Designing a minibinder against a bacterial CENP-V/GFA domain-containing protein

Target sequence: MNHSLEGSCQCGEVHYQIKGEPLVLYRCHCTECQKQSGSGFGMSMWVRNDDFKILRGSLKHFQRTADSGGKMECFFCGNCGVRIYHKTLNKKRDYIVLKPGTLHNTQALQPTADIWLKSKQAWFVPPDETDHFEGPPDFKEFLET

Starting binder: SRKERLKYLLLAEVDFMSPEEYEKAVDLLMSKLSEENQAEVAKKAKENGGDQFLTMSTIYKILIKIKQ

This is the structural model for those sequences.
């Protein structure tokens, strides 16, 4: 991955930059991520706070409860509605969860895991090379595989 | 590294656990560690003020190292 990448919302009012290596990149097939993305799955890229910077514009936000019961703040462009990132309500975390489809160049994205496969679209066949989880990531499943 | 990515992937659930779910997960995972490693986790947990994410991160880090 390059040292610095840029992205934006759909209308162009919000621009951001990420740098360094992302912590993890994965697909989530749960129904909330389908709803959030308007697609068969959502993608999430964990980026350290120090590696993420809003270059222009400001975001609106709202709170939601994930399928796992956790609470998060979701940040989106107030003009065009595009979700840029979310973070947990616990502020001791040093990362944000970027929506990587908003990057200006998405062709090089290589997810390393597929989670919540039990609710995936029937036509989707997860790549062999990703770590596969039927539900949320679980250390027991990791130990068994 | 893959180990670091897996650690973060496994941690995705922790911030959303109830206290009961968290304690059950810790008990299970700690049972897989030596007494020395359990003491190390307890020490780090005290230093981080009992933060669930940081504590589980320590446990997963040790477990991944042992499995190697």
């Amino acid at each position: 991955m390059n040292h610095s990448l840029e992205g934006s919302c759909q209308c162009g009012e919000v621009h951001y930059q990420i740098k360094g290596e992302p912590l993890v990149l994965y697909r989530c097939h749960c129904t909330e991520c389908q709803k959030q993305s308007g697609s068969g799955f959502g993608m999430s890229m964990w980026v350290r706070n120090d590696d993420f910077k809003i270059l222009r514009g400001s975001l609106k936000h709202f709170q939601r409860t994930a399928d796992s019961g956790g609470k998060m703040e979701c940040f989106f462009c107030g003009n065009c509605g595009v979700r840029i990132y979310h973070k947990t309500l616990n502020k001791k975390r040093d990362y944000i969860v970027l929506k990587p489809g908003t990057l200006h160049n998405t062709q090089a994205l290589q997810p390393t895991a597929d989670i919540w496969l039990k609710s995936k679209q029937a036509w989707f066949v997860p790549p062999d090379e990703t770590d596969h989880f039927e539900g949320p990531p679980d250390f027991k499943e990791f130990l068994e595989t | 590294s893959r180990k670091e990515r897996l650690k973060y992937l496994l941690l995705a659930e922790v911030d959303f656990m109830s206290p009961e779910e968290y304690e059950k997960a810790v008990d299970l995972l700690m049972s897989k560690l030596s007494e020395e490693n359990q003491a190390e986790v307890a020490k780090k947990a005290k230093e981080n003020g009992g933060d669930q994410f940081l504590t589980m991160s320590t446990i997963y880090k040790i477990l991944i190292k042992i499995k190697q």

All structures and binding effects described here come from computation, and none has been measured.

1. What do Lys32Asn and Tyr60Leu do to the starting binder? Together they are predicted to strengthen binding, and this design becomes the running best. In the binder's second helix, Lys32 has no steady contact, whereas Asn32 rests against target Leu143. In the fourth helix, Tyr60 meets target Phe139, while Leu60 meets Phe142. A compact, nonpolar leucine may suit this hydrophobic patch, but neither change can be credited alone.

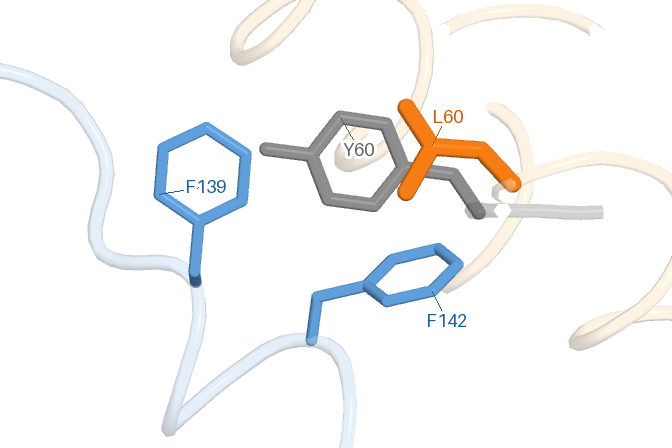
Tyr60Leu beside target Phe139 and Phe142, with the old side chain in gray, the new one in orange and target residues in blue. The close-ups each come from a single predicted structure, whose polar contacts are dashed; the text counts only contacts that most of the models share.

2. Does the charge reversal Glu36Lys matter? The computed outcome is about the same, so the running best stays. Neither side chain at this third-helix position holds a steady contact with the target, which probably explains why its charge counts for little.

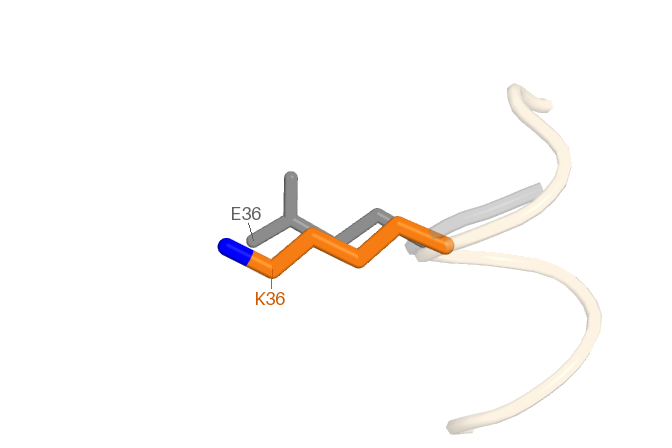
Glu36Lys, with no target residue near enough to be drawn.

3. How does the binder fare with Phe16Ile and Leu63Ala? It performs on a par with the running best in silico, and the pair is not kept. In the first helix, Ile16 retains contact with target Ala66 and a backbone hydrogen bond to Ser68, but gives up Gly70 and Met72. In the fourth, Ala63 still reaches target Phe142 but not Leu143. The lost contacts may be dispensable, or offset as binder Leu28 gains target Phe139 and Lys140.

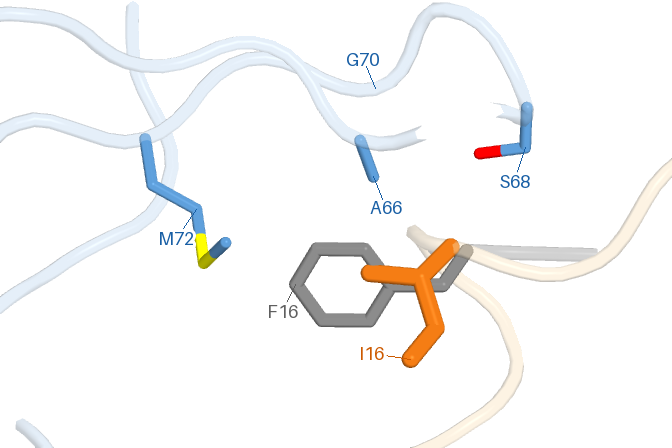
Phe16Ile with target Ala66, Ser68, Gly70 and Met72.

4. What comes of Asn32Arg? Predicted binding holds level, and Asn32 stays. Both side chains lie against target Leu143. A leucine offers no partner for arginine's charge, so the longer residue seems to add nothing useful.

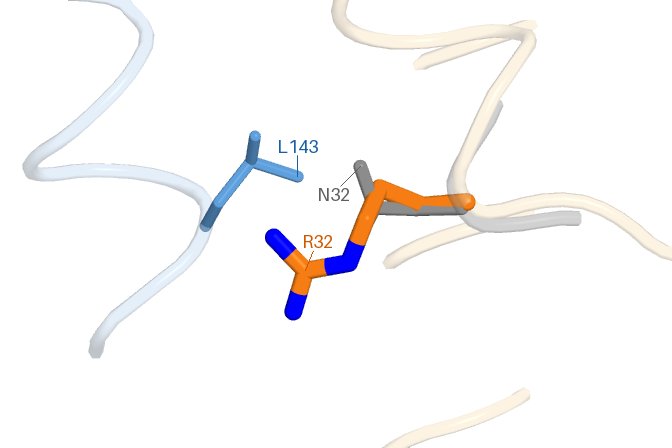
Asn32Arg next to target Leu143.

5. What follows from combining Lys3Arg and Leu60Met? The modelled interface is about as good as before, and neither is adopted. Near the start of the first helix, Arg3 touches target Phe142 and Thr145 as lysine does, but its hydrogen bond goes to the backbone of Thr145 instead of Phe142. Met60 keeps target Phe142 and adds Phe139. Each change preserves the side chain's character, which may be why the pair is tolerated.

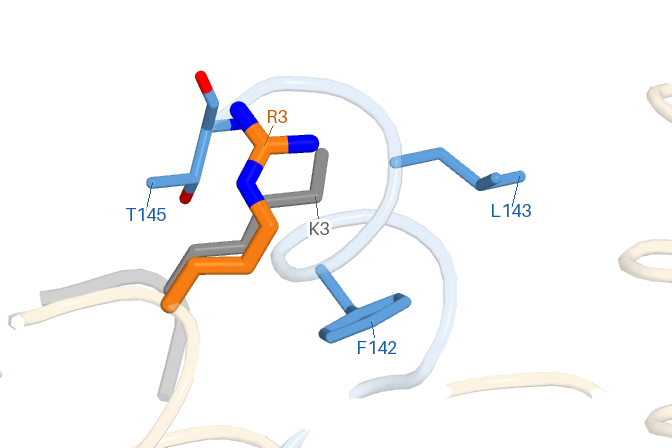
Lys3Arg with target Phe142, Leu143 and Thr145.

6. How does Leu28Phe compare with the running best? The two come out roughly even in silico, so leucine remains. From the second helix, Leu28 touches target Leu143, and the larger ring also reaches Phe139 and Lys140, while binder Leu10 loses target Asp138. Broader contact here brings no predicted gain.

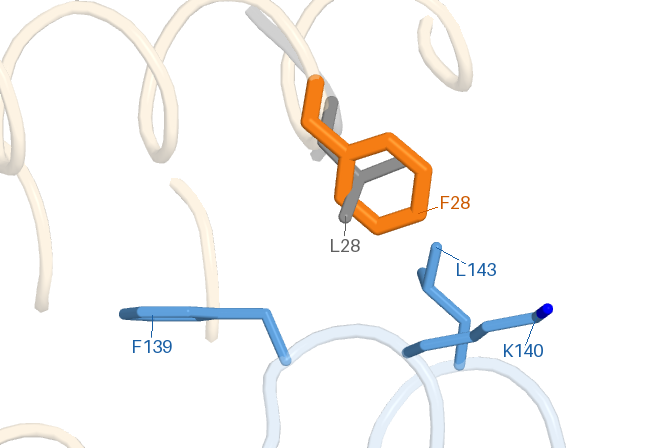
Leu28Phe with target Phe139, Lys140 and Leu143.

7. What is the effect of Phe16Tyr with Ile64Phe? The pair is predicted to diminish binding and is dropped. Tyr16 keeps target Met72 but loses Ala66, Gly70 and the backbone hydrogen bond to Ser68. In the fourth helix, Ile64 sits against target Phe142, which Phe64 only grazes. Either larger side chain could fit poorly, and this round cannot separate them.

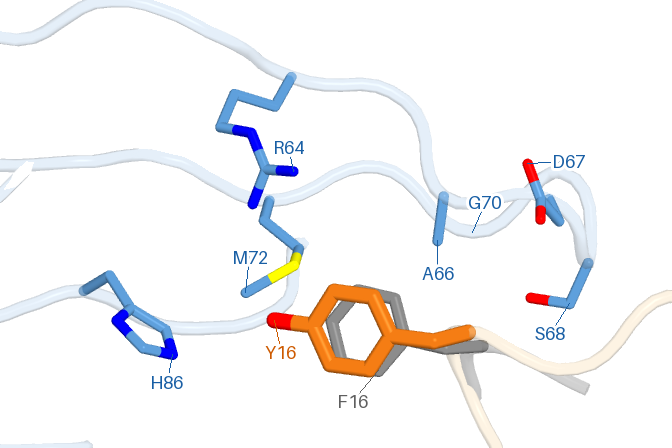
Phe16Tyr amid target residues including Ala66, Ser68, Gly70 and Met72.

8. What happens with Arg2Gln and Leu60Gln? The variant underperforms by a wide margin in silico and is discarded. In the running best, Arg2 forms salt bridges with target Asp131 and Glu141 and a hydrogen bond to Thr145, while Leu60 lies against Phe142. The variant cannot be placed on the target with confidence, so its contacts are unknown. A polar amide in the hydrophobic patch is a plausible cause, though the lost charge may contribute.

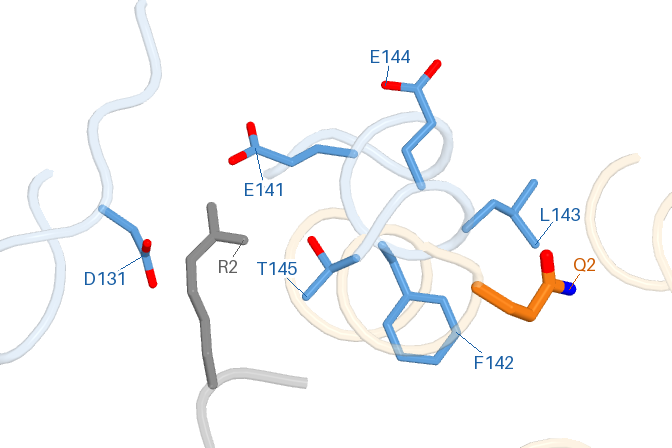
Arg2Gln, overlaid on the earlier design's pose, near target Asp131, Glu141 and Thr145.

9. Where do Arg2Phe and Gln68His leave the design? Predicted binding is essentially unchanged, and the running best stands. Phe2 touches target Asp131 and Thr145 without arginine's polar bonds, while binder Arg5 picks up a salt bridge to Asp131. Position 68, at the binder's tail, makes no steady contact either way. Arg2 thus looks replaceable, which casts more suspicion on Leu60Gln in the previous round.

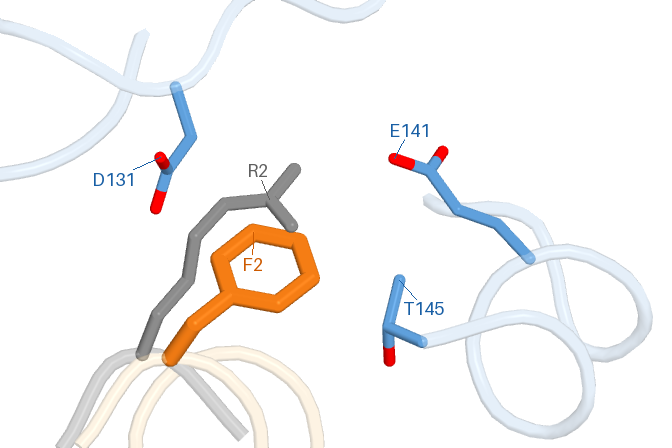
Arg2Phe with target Asp131, Glu141 and Thr145.

10. How does the interface respond to Leu10Lys? The modelled interface deteriorates, so leucine stays. Leu10, in the first helix, nestles among target Pro137, Asp138, Phe139 and Phe142. Lysine keeps both rings, adds Phe133 and hydrogen-bonds to the Asp138 backbone, but loses Pro137. One hydrogen bond probably cannot repay the cost of placing a charge among aromatic side chains.

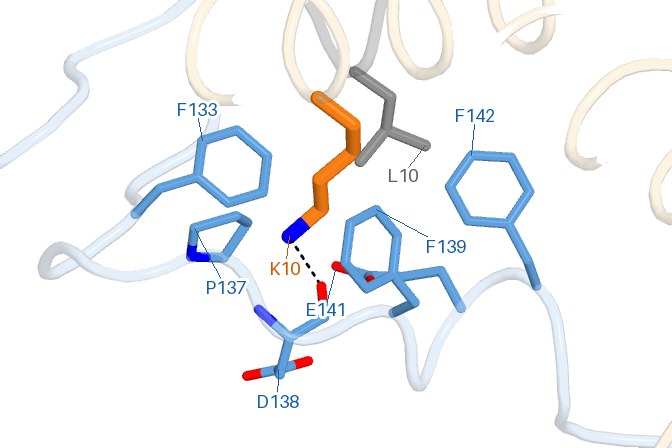
Leu10Lys with target Phe133, Pro137, Asp138, Phe139 and Phe142.

11. What does Glu13Gln bring? It is computed to be favorable and joins the running best. Both side chains at this first-helix position touch target Pro136 and Pro137, so the contacts do not explain the gain. A neutral amide may be easier than a carboxylate to shield from water beside the prolines.

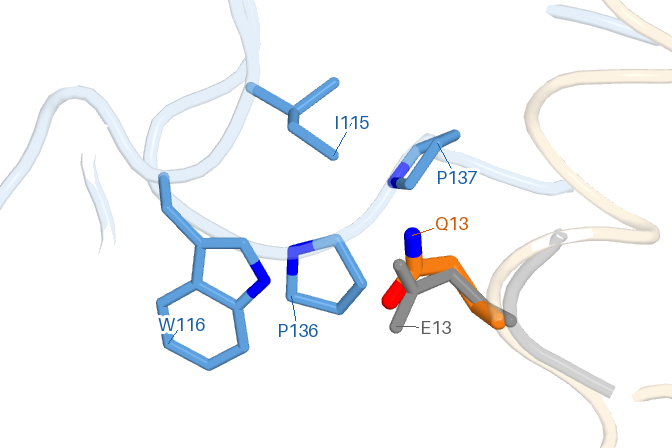
Glu13Gln near target Ile115, Trp116, Pro136 and Pro137.

12. What results from Phe53Val? Binding is predicted to weaken, and the change is set aside. Phe53, in the fourth helix, meets target Trp46, Arg93 and Tyr95, whereas valine reaches only Arg93. Though also hydrophobic, valine is apparently too short to engage the two aromatic residues.

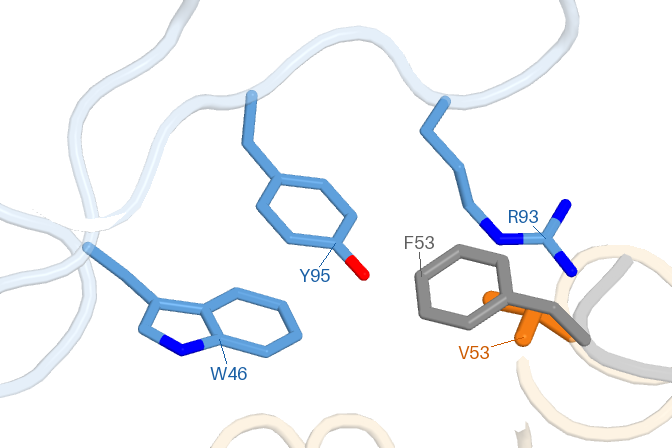
Phe53Val with target Trp46, Arg93 and Tyr95.

13. How do Leu6Lys and Ala12Val fare together? These first-helix changes underperform in silico and are not kept. Leu6 contacts target Phe133, Phe142 and Thr145, while Lys6 merely brushes Thr145. Val12 keeps alanine's contact with target Trp46 and adds Tyr26, and binder Arg2 loses both salt bridges. Lost hydrophobic contact at position 6 is a likely cause, but valine is not tested alone.

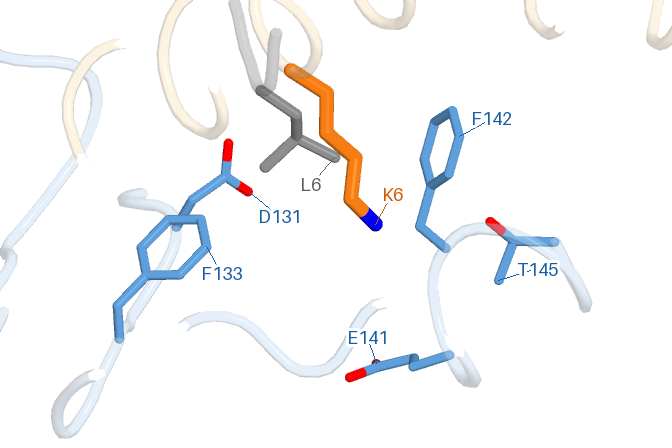
Leu6Lys among target residues including Phe133, Phe142 and Thr145.

14. What does Asp51Gln do in the loop before the binder's fourth helix? It is computed to be unfavorable, so the running best keeps aspartate. Asp51 forms a salt bridge with target Arg93, while glutamine only skims Asn90. The lost bridge is the visible difference, but the longer side chain may also fit this loop poorly.

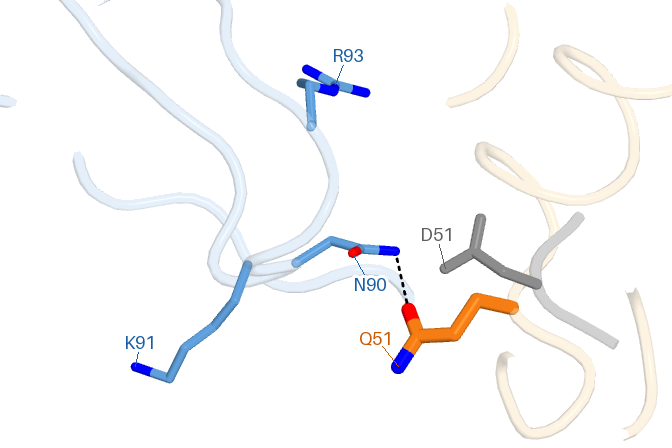
Asp51Gln with target Asn90, Lys91 and Arg93.

15. How does Tyr8Thr turn out? The modelled interface deteriorates, and tyrosine is retained. From the first helix, Tyr8 covers target Leu23, Val24 and Trp46 and hydrogen-bonds to Arg48. Threonine keeps only Val24 and Trp46, and binder Leu11 loses Trp46. Threonine still has a hydroxyl but seems to lack the reach this surface needs.

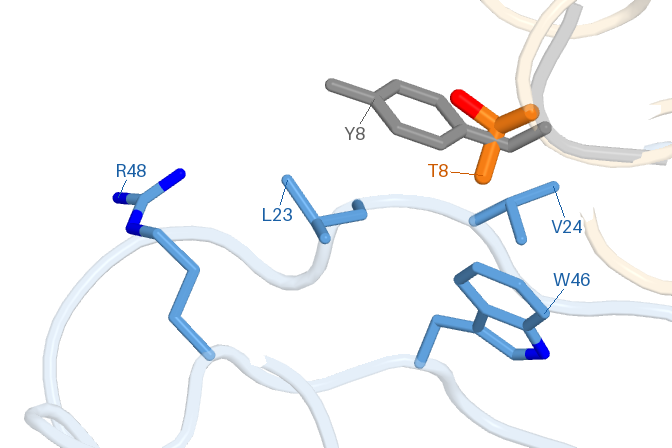
Tyr8Thr with target Leu23, Val24, Trp46 and Arg48.

16. Does swapping isomers with Leu29Ile make a difference? It is predicted to weaken binding, and leucine stays. In the second helix, Leu29 spans target Phe139 and Leu143, but isoleucine touches only Phe139. Branching nearer the backbone probably gives the wrong shape to reach both.

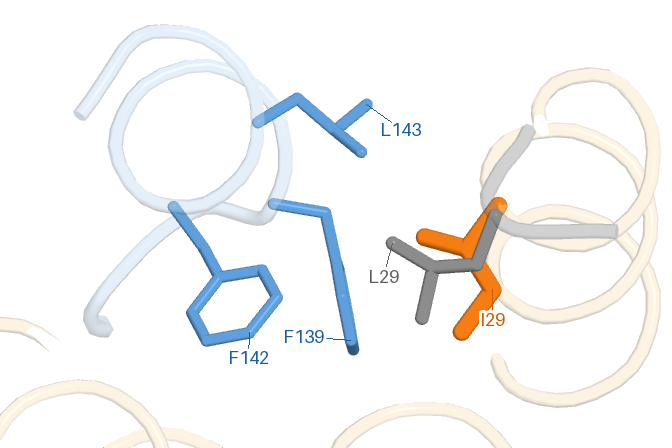
Leu29Ile with target Phe139, Phe142 and Leu143.

17. What comes of pairing Arg5Leu with Leu54Ile? The computed result hardly moves, and neither is carried forward. In the first helix, Leu5 keeps arginine's contact with target Thr112 and adds Ala113 and Asp131. In the fourth, Ile54 loses leucine's faint touch on target Arg93. Position 5 seems not to need a charge in this setting.

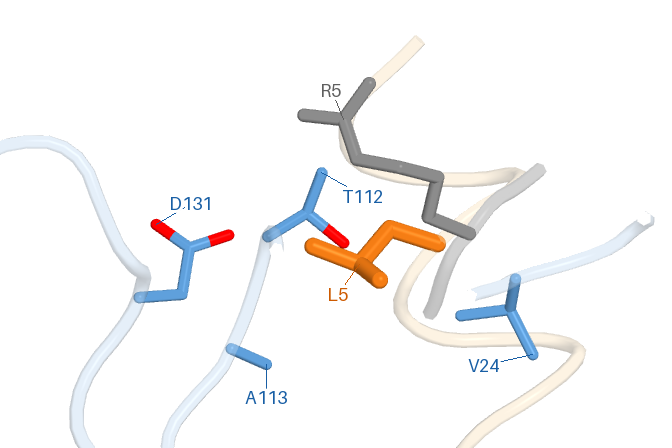
Arg5Leu with target Val24, Thr112, Ala113 and Asp131.

18. What do Lys3Gly and Asp51Asn do together? They are predicted to boost binding, and both enter the running best. Lys3 touches target Phe142 and hydrogen-bonds to the backbone of Phe142 and Thr145, and Asp51 pairs with target Arg93, yet neither replacement makes a steady contact. Elsewhere, binder Arg2 trades its salt bridge with target Glu141 for a hydrogen bond to the Glu129 backbone, and Arg5 gains target Val24 and a salt bridge to Glu21. The first helix may settle differently, though neither change can be singled out. The Asp51 bridge appears dispensable, at least alongside Gly3.

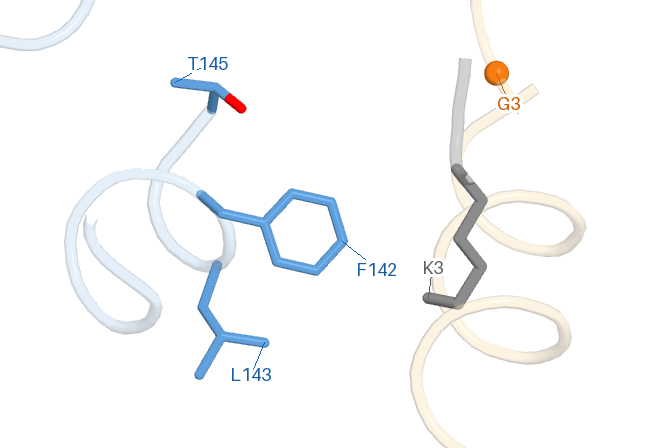
Lys3Gly near target Phe142, Leu143 and Thr145.

The best design overall carries Lys3Gly, Glu13Gln, Lys32Asn, Asp51Asn and Tyr60Leu. It far outperforms the starting binder in silico, and its interface is modelled with confidence.

Final binder: SRGERLKYLLLAQVDFMSPEEYEKAVDLLMSNLSEENQAEVAKKAKENGGNQFLTMSTILKILIKIKQ

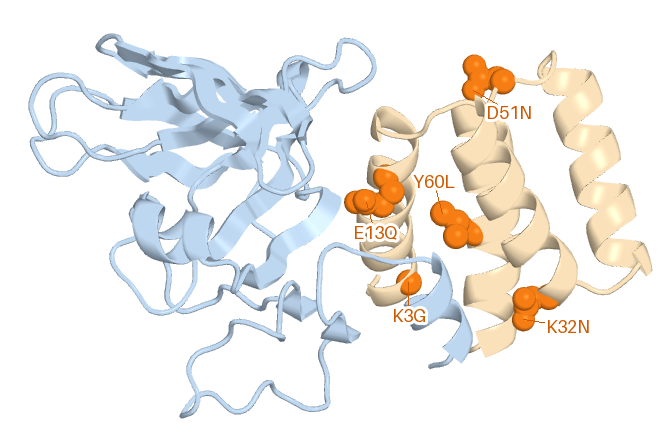
The final complex, with the target in pale blue, the binder in pale orange and side chains that differ from the start as orange spheres.

What does this target want from a binder? Above all, the predictions favor hydrophobic side chains around target Phe133, Pro137, Phe139, Phe142 and Leu143. Binder Leu6, Leu10, Leu29, Leu60, Leu63 and Ile64 supply them, and Lys67 adds hydrogen bonds to the nearby target backbone. Shape counts, as leucine is preferred to isoleucine at 29, although paired changes suggest room for methionine at 60 and alanine at 63.

Toward target Leu23, Trp46 and Tyr95, the predictions favor aromatic residues at binder positions 8 and 53, even though the final model shows fewer contacts for Tyr8 and no steady ones for Phe53. Binder Leu9 and Ala12 cover Trp46 there. Beside target Pro137, neutral Gln13 is preferred to glutamate.

Binder Arg2, Arg5 and Asp15 form salt bridges with target Asp131, Glu21 and Arg93, respectively, though each arginine can be replaced in a paired change at little predicted cost. Gly3 and Asn51 are favored as a pair, while positions 28, 32 and 36 tolerate the alternatives tried.

The predictions argue against lysine at 10, glutamine at 51, threonine at 8 and valine at 53. With less certainty, because the changes come in pairs, they also discourage charged or polar residues at 6 and 60 and extra bulk at 16 and 64.